# Fitting a minibinder to a Clp R domain surface

The site on the Clp R domain-containing protein from Solirubrobacter posed a problem of mixed chemistry. Its aromatic and aliphatic side chains lay among acidic and basic ones, so a binder had to cover nonpolar surface without stranding charges away from water.

Target sequence: MFNKFTGEARLVVGDAVEIARDLGASNVEAEHLLLAVTRGGGPVAQALASVGLDFDGLSQALVAETTRSLAAVGVTADAVAFSPYVERPKFGTSAKLVLERALRAGIAEDDKRLSSKHIVLGALRAPTGTVPRALECADVDRAALTTKISALSA

Starting minibinder, 94 residues: GVSQKELGKILLEIEEIAFEEAKRLLKEEGVEVTDEKELESIRRQIRSGLEFYIAMREVYGIPFDDPEDAFEQIKKYAKDLVEEIVEEFLKARQ

Here is the predicted structure of the unmutated complex.
């Protein structure tokens, strides 16, 4: 059933779990999947890097988003309440939706295998949430980036 | 149901079983892996594959009934995963 995803895509999911753990998150979310893609190398990671979204750039965008969101409710970055490291995070709603959109993207494009390309498309096509807000903070043209990623080979 | 703590323990156990099975299958093909980076790569592919399997069950809304069911289902998936990893590893050496 789950054999459409490439080994690369499986590594992204595993890395996302470890990234979430390292950040003290209780859930794996869309941003952890996207961070994992930036570490993988290859054309998809290169396309993200071309708009400033290598691992460090995306991390900075996520920090900027968190700071902006907390400031809007009167909380400074120093008061950010990250959970302590947890033993195993569960998959949060945003991450599940990314993977579901990745499946839909593969079906729509009649691709034989699902790769990191489809995971990124799933993240970029989120209508709301942390990823869209972080990209806004980084002044990334999400529509242009989505077109660029979609044009890559599966 | 199965808690995240229970799943973590099950994954660690199955990762070890799967890693030993991967080495056994490679040895049957005349390959004895001694390079630590290659061994870690195999282990990482196993771990990520198991995490992926759990993620996809969550996406499809197919929970495990209990820890015994989780162990049986994940181990069954791990057998197929190991065979794929070994096959790809052998292809890369050709």

All structures and binding outcomes were computed predictions, not measurements. Mutations were made in the binder, always on the baseline, meaning the best design so far.

## G8E and F52I

Binder G8, in helix 1, grazed target R88, while F52, in helix 2, lay against target F2, F5, R10 and V13. The mutant was predicted to bind more tightly than the starting design and became the baseline.

In a shifted pose, I52 retained target F5 and V13, E8 had no steady partner, and binder Q45 gained a hydrogen bond to target R10. The smaller isoleucine may have seated the helix better, although replacing glycine could also have stabilized helix 1.

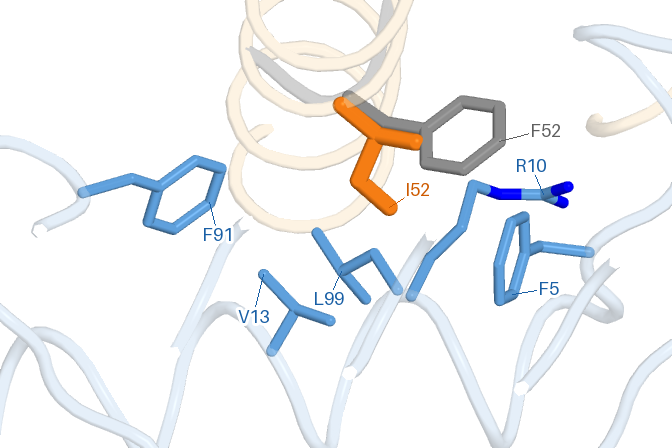
F52I near target F5, R10 and V13, with the old binder laid onto the new pose (old side chain gray, new orange, target residues blue). Here and below, any dashes link polar atoms that lie close in one sampled model; the text counts only contacts that most of the models share.

## R44K, E51D and M56L

Along helix 2, R44 touched target L11 and paired with D15 and E18; E51 paired with target R88 and touched F91; and M56 met target F2, L99 and E100. These mutations were predicted to benefit binding and were carried forward.

Every one of those partners was retained, K44 added target G14, and binder E15 gained a salt bridge to target R88. Similar chemistry on shorter side chains may have fitted more closely, though no single mutation could be credited.

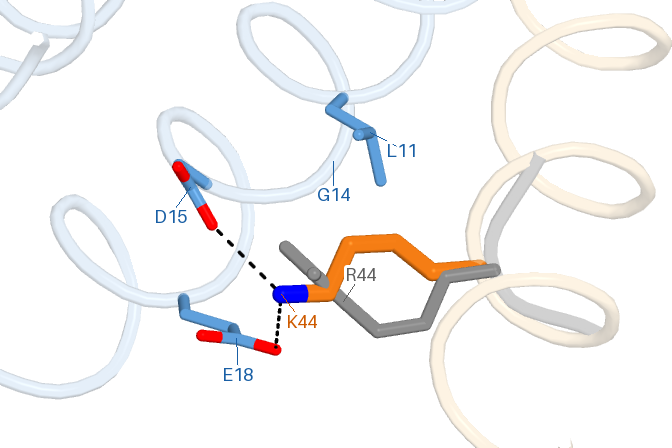
R44K beside target L11, G14, D15 and E18.

## L11D, V59E and Y77M

Binder L11 rested on target R88, V59 met target K96 and E100, and Y77, in helix 3, hydrogen-bonded to target N3 and the F2 backbone. Placed in the baseline, the mutations shifted predicted binding unfavorably and were discarded.

D11 lost steady contact, M77 only brushed target N3, and E59 sat near target E100. Charge repulsion and lost hydrogen bonds were both plausible costs.

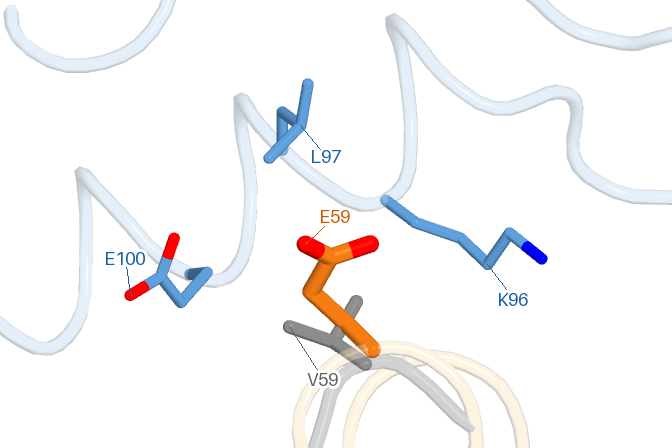
V59E with target K96, L97 and E100.

## Q4D, Q45W and L56W

Binder Q4 touched target K90, Q45 hydrogen-bonded to target R10, and L56 sat among target F2, L99 and E100. With these mutations, the modelled complex weakened greatly.

D4 formed a salt bridge with target K90, but W45 exchanged its hydrogen bond for contact with target G7. W56 reached additional target residues, including F5 and L103, while binder Y60 lost its hydrogen bond to target E100. The bulky rings may have disrupted more than they added.

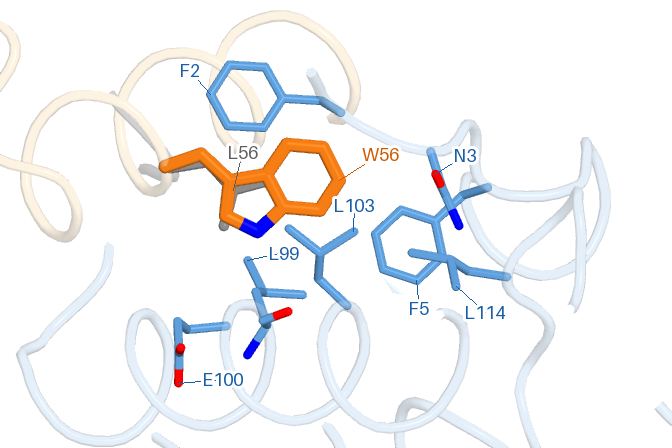
L56W among target F2, F5, L99, E100 and L103.

## L12F and L81Y

Binder L12 skimmed target R88, and L81, in helix 3, leaned on target R10. Against the baseline, this mutant was predicted to bind far more weakly.

F12 found no steady partner, and Y81 still met target R10. The pose moved, however, separating binder E15 from target R88 and binder K44 from target E18. Accommodating the larger side chains may have cost these salt bridges.

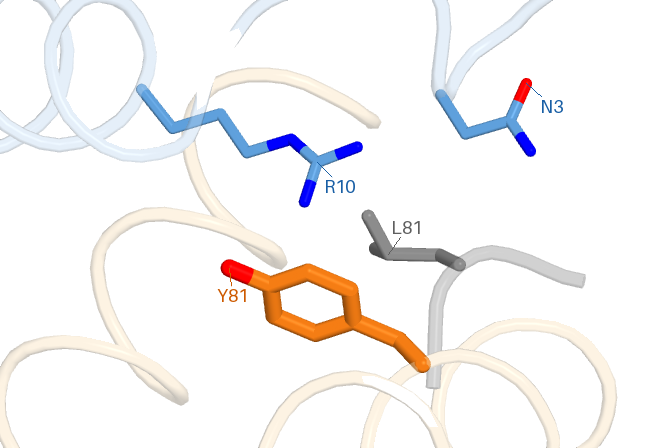
L81Y near target N3 and R10.

## L11E, S48N and D51N

Binder L11 touched target R88, with which D51 formed a salt bridge. S48 contacted target V13 and hydrogen-bonded to the target R10 backbone. The set was predicted to be detrimental to binding.

N48 kept the hydrogen bond but lost target V13, while neither E11 nor N51 held target R88. Removing the charge at position 51 was one likely cost, and binder K44 also lost its pairing with target D15.

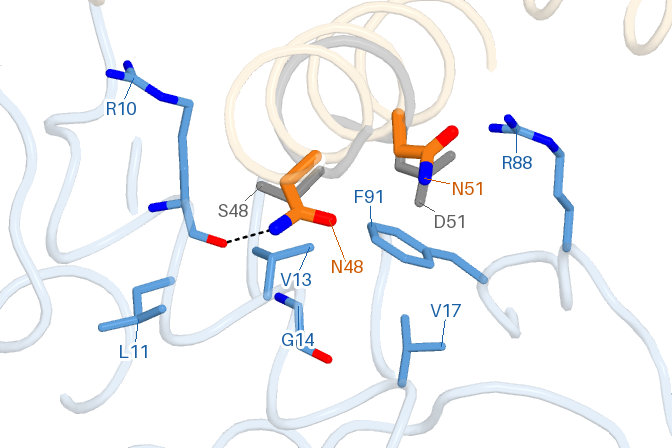
S48N and D51N with target R10, V13, R88 and F91.

## I52F, L56M and Y60L

Binder I52 contacted target F5 and V13, and L56 met target F2, L99 and E100. Y60 touched target F2 and L103 and hydrogen-bonded to E100. Introduced into the baseline, these mutations moved computed binding in an unfavorable direction.

F52 and M56 resumed their starting contacts in a shifted pose, and L60 met target M1 and F2. Positions 56 and 60 thus left the target helix bearing L99 and E100, which probably contributed.

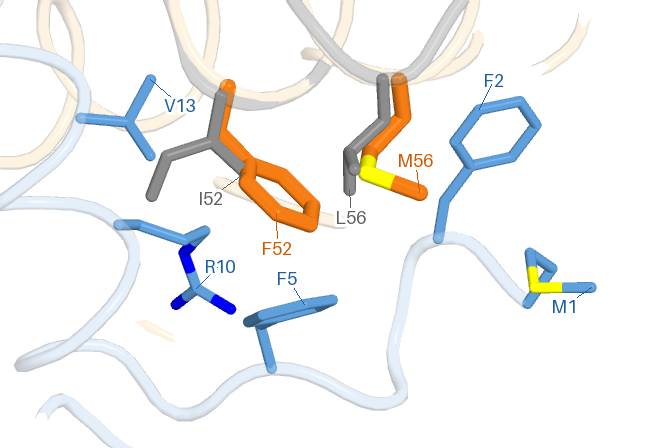
I52F and L56M near target F2, F5, R10 and V13, with the old binder laid onto the new pose.

## A55L and L56A

In helix 2, A55 touched target K96, while neighboring L56 lay against target F2, L99 and E100. The exchange left the predicted complex much weaker.

L55 added target F91 and L99, but A56 retained only target F2. Extra bulk next door apparently could not replace leucine at position 56.

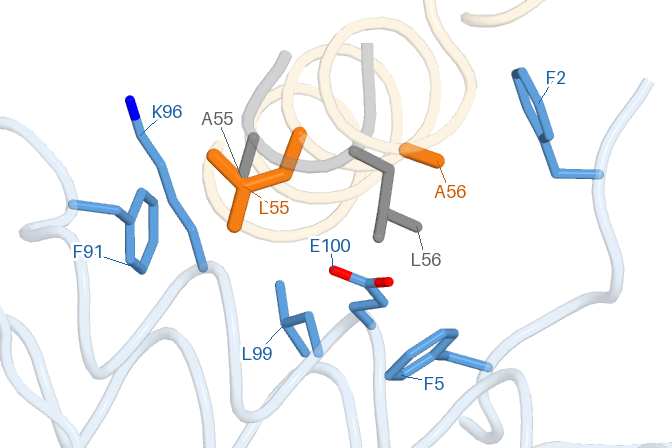
A55L and L56A with target F2, F91, K96 and L99.

## L11I, E15D and E40D

Binder L11 and E15 engaged target R88 from helix 1, and E40 lay near the like-charged target E18. Mutant and baseline were predicted to bind about equally, so the baseline was retained.

None of the new residues made steady contact. Either these helix 1 contacts mattered little, or relief of repulsion at position 40 offset their loss.

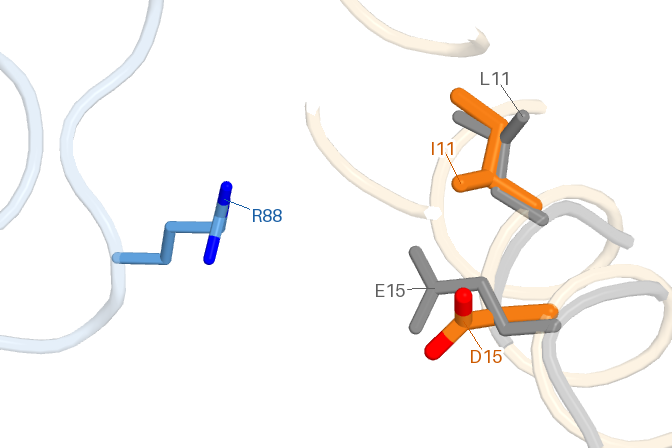
L11I and E15D with target R88.

## L56Y and Y60P

Binder L56 and Y60 shared target F2 and E100, and reached target L99 and L103, respectively. Applied together, the mutations were predicted to harm binding.

Y56 touched target F5, L99 and L103 and hydrogen-bonded to the L99 backbone, whereas P60 had no lasting contact. Losing target F2 and E100 at both positions was a likely cause, and proline may also have disturbed the helix.

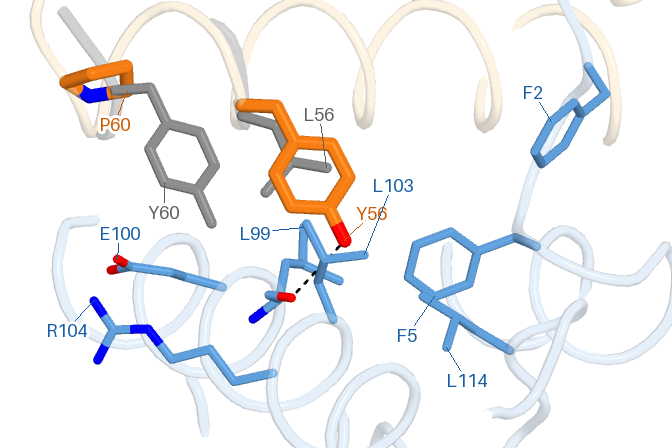
L56Y and Y60P among target F2, F5, L99, E100 and L103.

## R57Y, Y77F and L81K

Binder R57 touched target F2, Y77 hydrogen-bonded to target N3 and the F2 backbone, and L81 met target R10. In the baseline, this combination shifted predicted binding sharply for the worse.

Y57 kept its contact, but F77, lacking the hydroxyl, lost both hydrogen bonds, and K81 placed a positive charge beside target R10. Either change could have contributed.

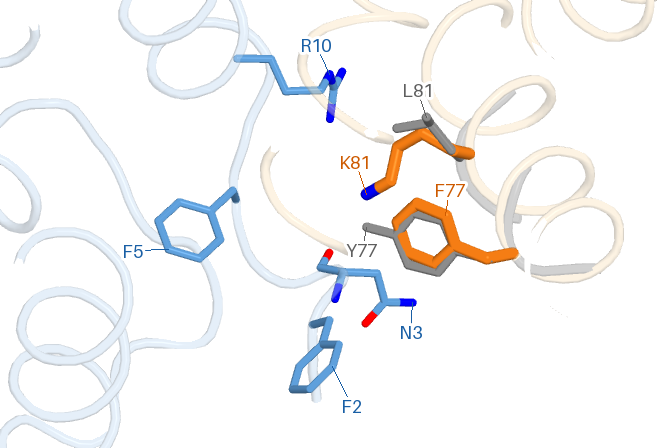
Y77F and L81K near target F2, N3 and R10.

## R47K, D51R and Y60L

Binder R47 and D51 formed salt bridges with target E87 and R88, respectively, and Y60 hydrogen-bonded to target E100. Owing to these mutations, the modelled complex weakened.

Those interactions disappeared, although L60 still touched target F2 and E100. K47 and R51 both lay near target R88, suggesting repulsion where an acid had provided attraction.

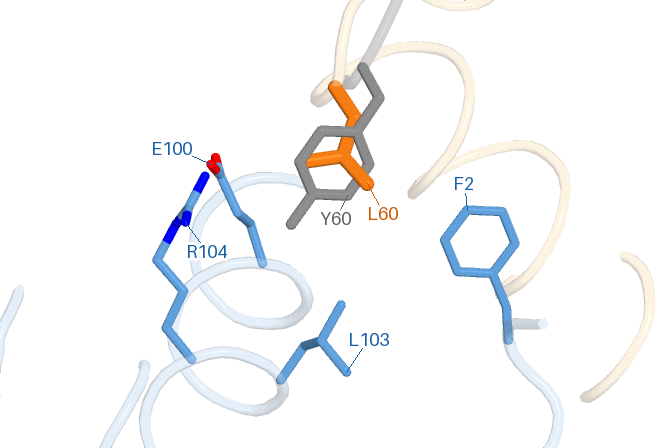
Y60L with target F2, E100 and L103.

## A55Q, I62M and Y77W

Binder A55 met target K96, loop residue I62 grazed target F2, and Y77 hydrogen-bonded to target F2 and N3. Compared with the baseline, the mutant was expected to bind about the same and was not adopted.

Q55 added target F91 and L99, M62 contacted target M1 and F2, and W77 hydrogen-bonded to the target M1 backbone. Tryptophan may have preserved tyrosine's role as a donor, while other gains perhaps balanced polar contacts lost by binder R47 and Y60.

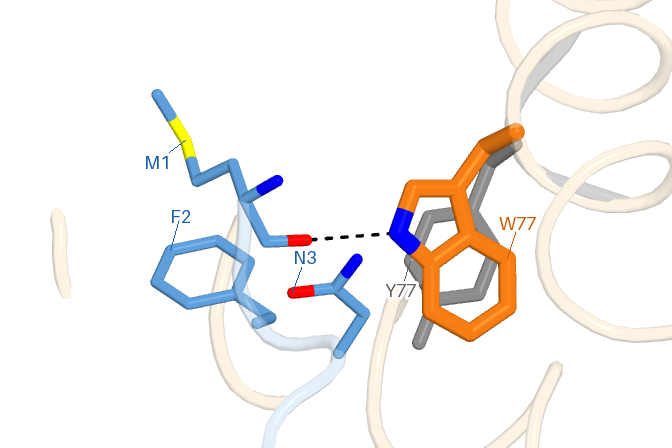
Y77W beside target M1, F2 and N3.

## Q4F, E8T and L50A

Binder Q4 rested against target K90, while E8 and L50 scarcely reached target R88. The mutations were predicted to be neutral for binding, and the baseline stood.

F4 and T8 made much the same contacts as before, and A50 made no steady one, suggesting that these positions were peripheral.

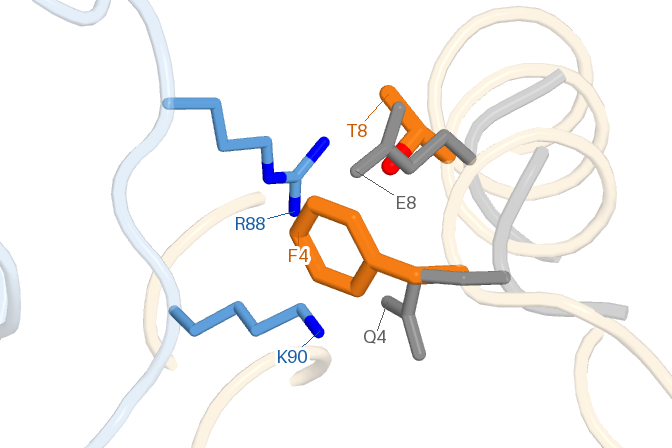
Q4F and E8T near target R88 and K90.

## S48H, L50R and E58K

Binder S48 fitted against target R10 and V13, L50 brushed target R88, and E58 paired with target K96. Placed in the baseline, the mutations produced a large unfavorable shift in predicted binding.

The binder could not be positioned reliably, so contacts offered no explanation. Crowding at position 48 and repulsion from target R88 and K96 remained conjectures.

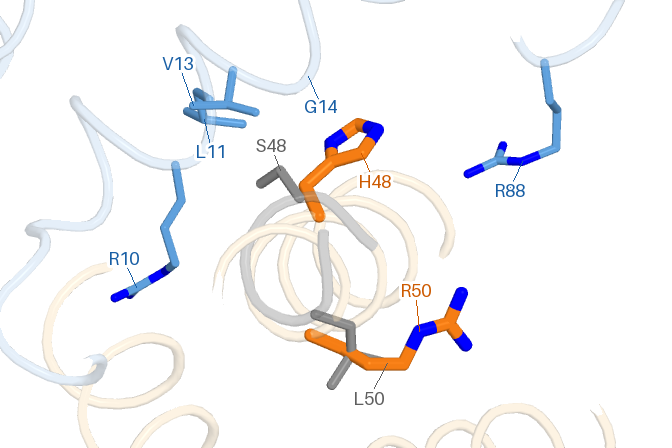
S48H and L50R with target R10, V13 and R88.

## What the target wants from a binder

The best design carried G8E, R44K, E51D, F52I and M56L. It was predicted to bind far better than the starting design, with a confidently modelled interface.

Final sequence: GVSQKELEKILLEIEEIAFEEAKRLLKEEGVEVTDEKELESIRKQIRSGLDIYIALREVYGIPFDDPEDAFEQIKKYAKDLVEEIVEEFLKARQ

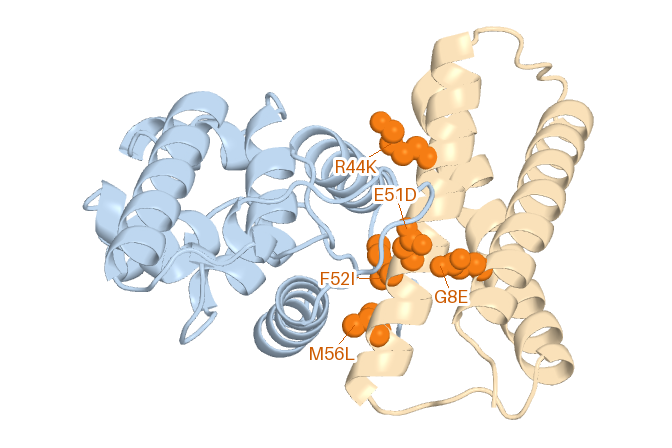
The final complex, with the target pale blue, the binder pale orange and side chains that differ from the start as orange spheres.

Binder helix 2 carried most of the interface. The predictions favored medium-sized aliphatic residues at its center: I52 against target F5 and V13, and L56 against target F2 and L99. Around these, they favored complementary charges, with K44 facing target D15 and E18, D51 facing target R88, and E58 facing target K96. Hydrogen bonds completed the preferred arrangement, from Q45 and the small S48 to target R10, from Y60 to target E100, and from an aromatic donor at position 77 to the target's N-terminus.

Disfavored designs included those with aromatics or alanine at binder position 56, no acid at 51, leucine or proline at 60, tyrosine or lysine at 81, or an acid at 59. Because mutations were always tested in groups, these preferences for individual positions remained inferences.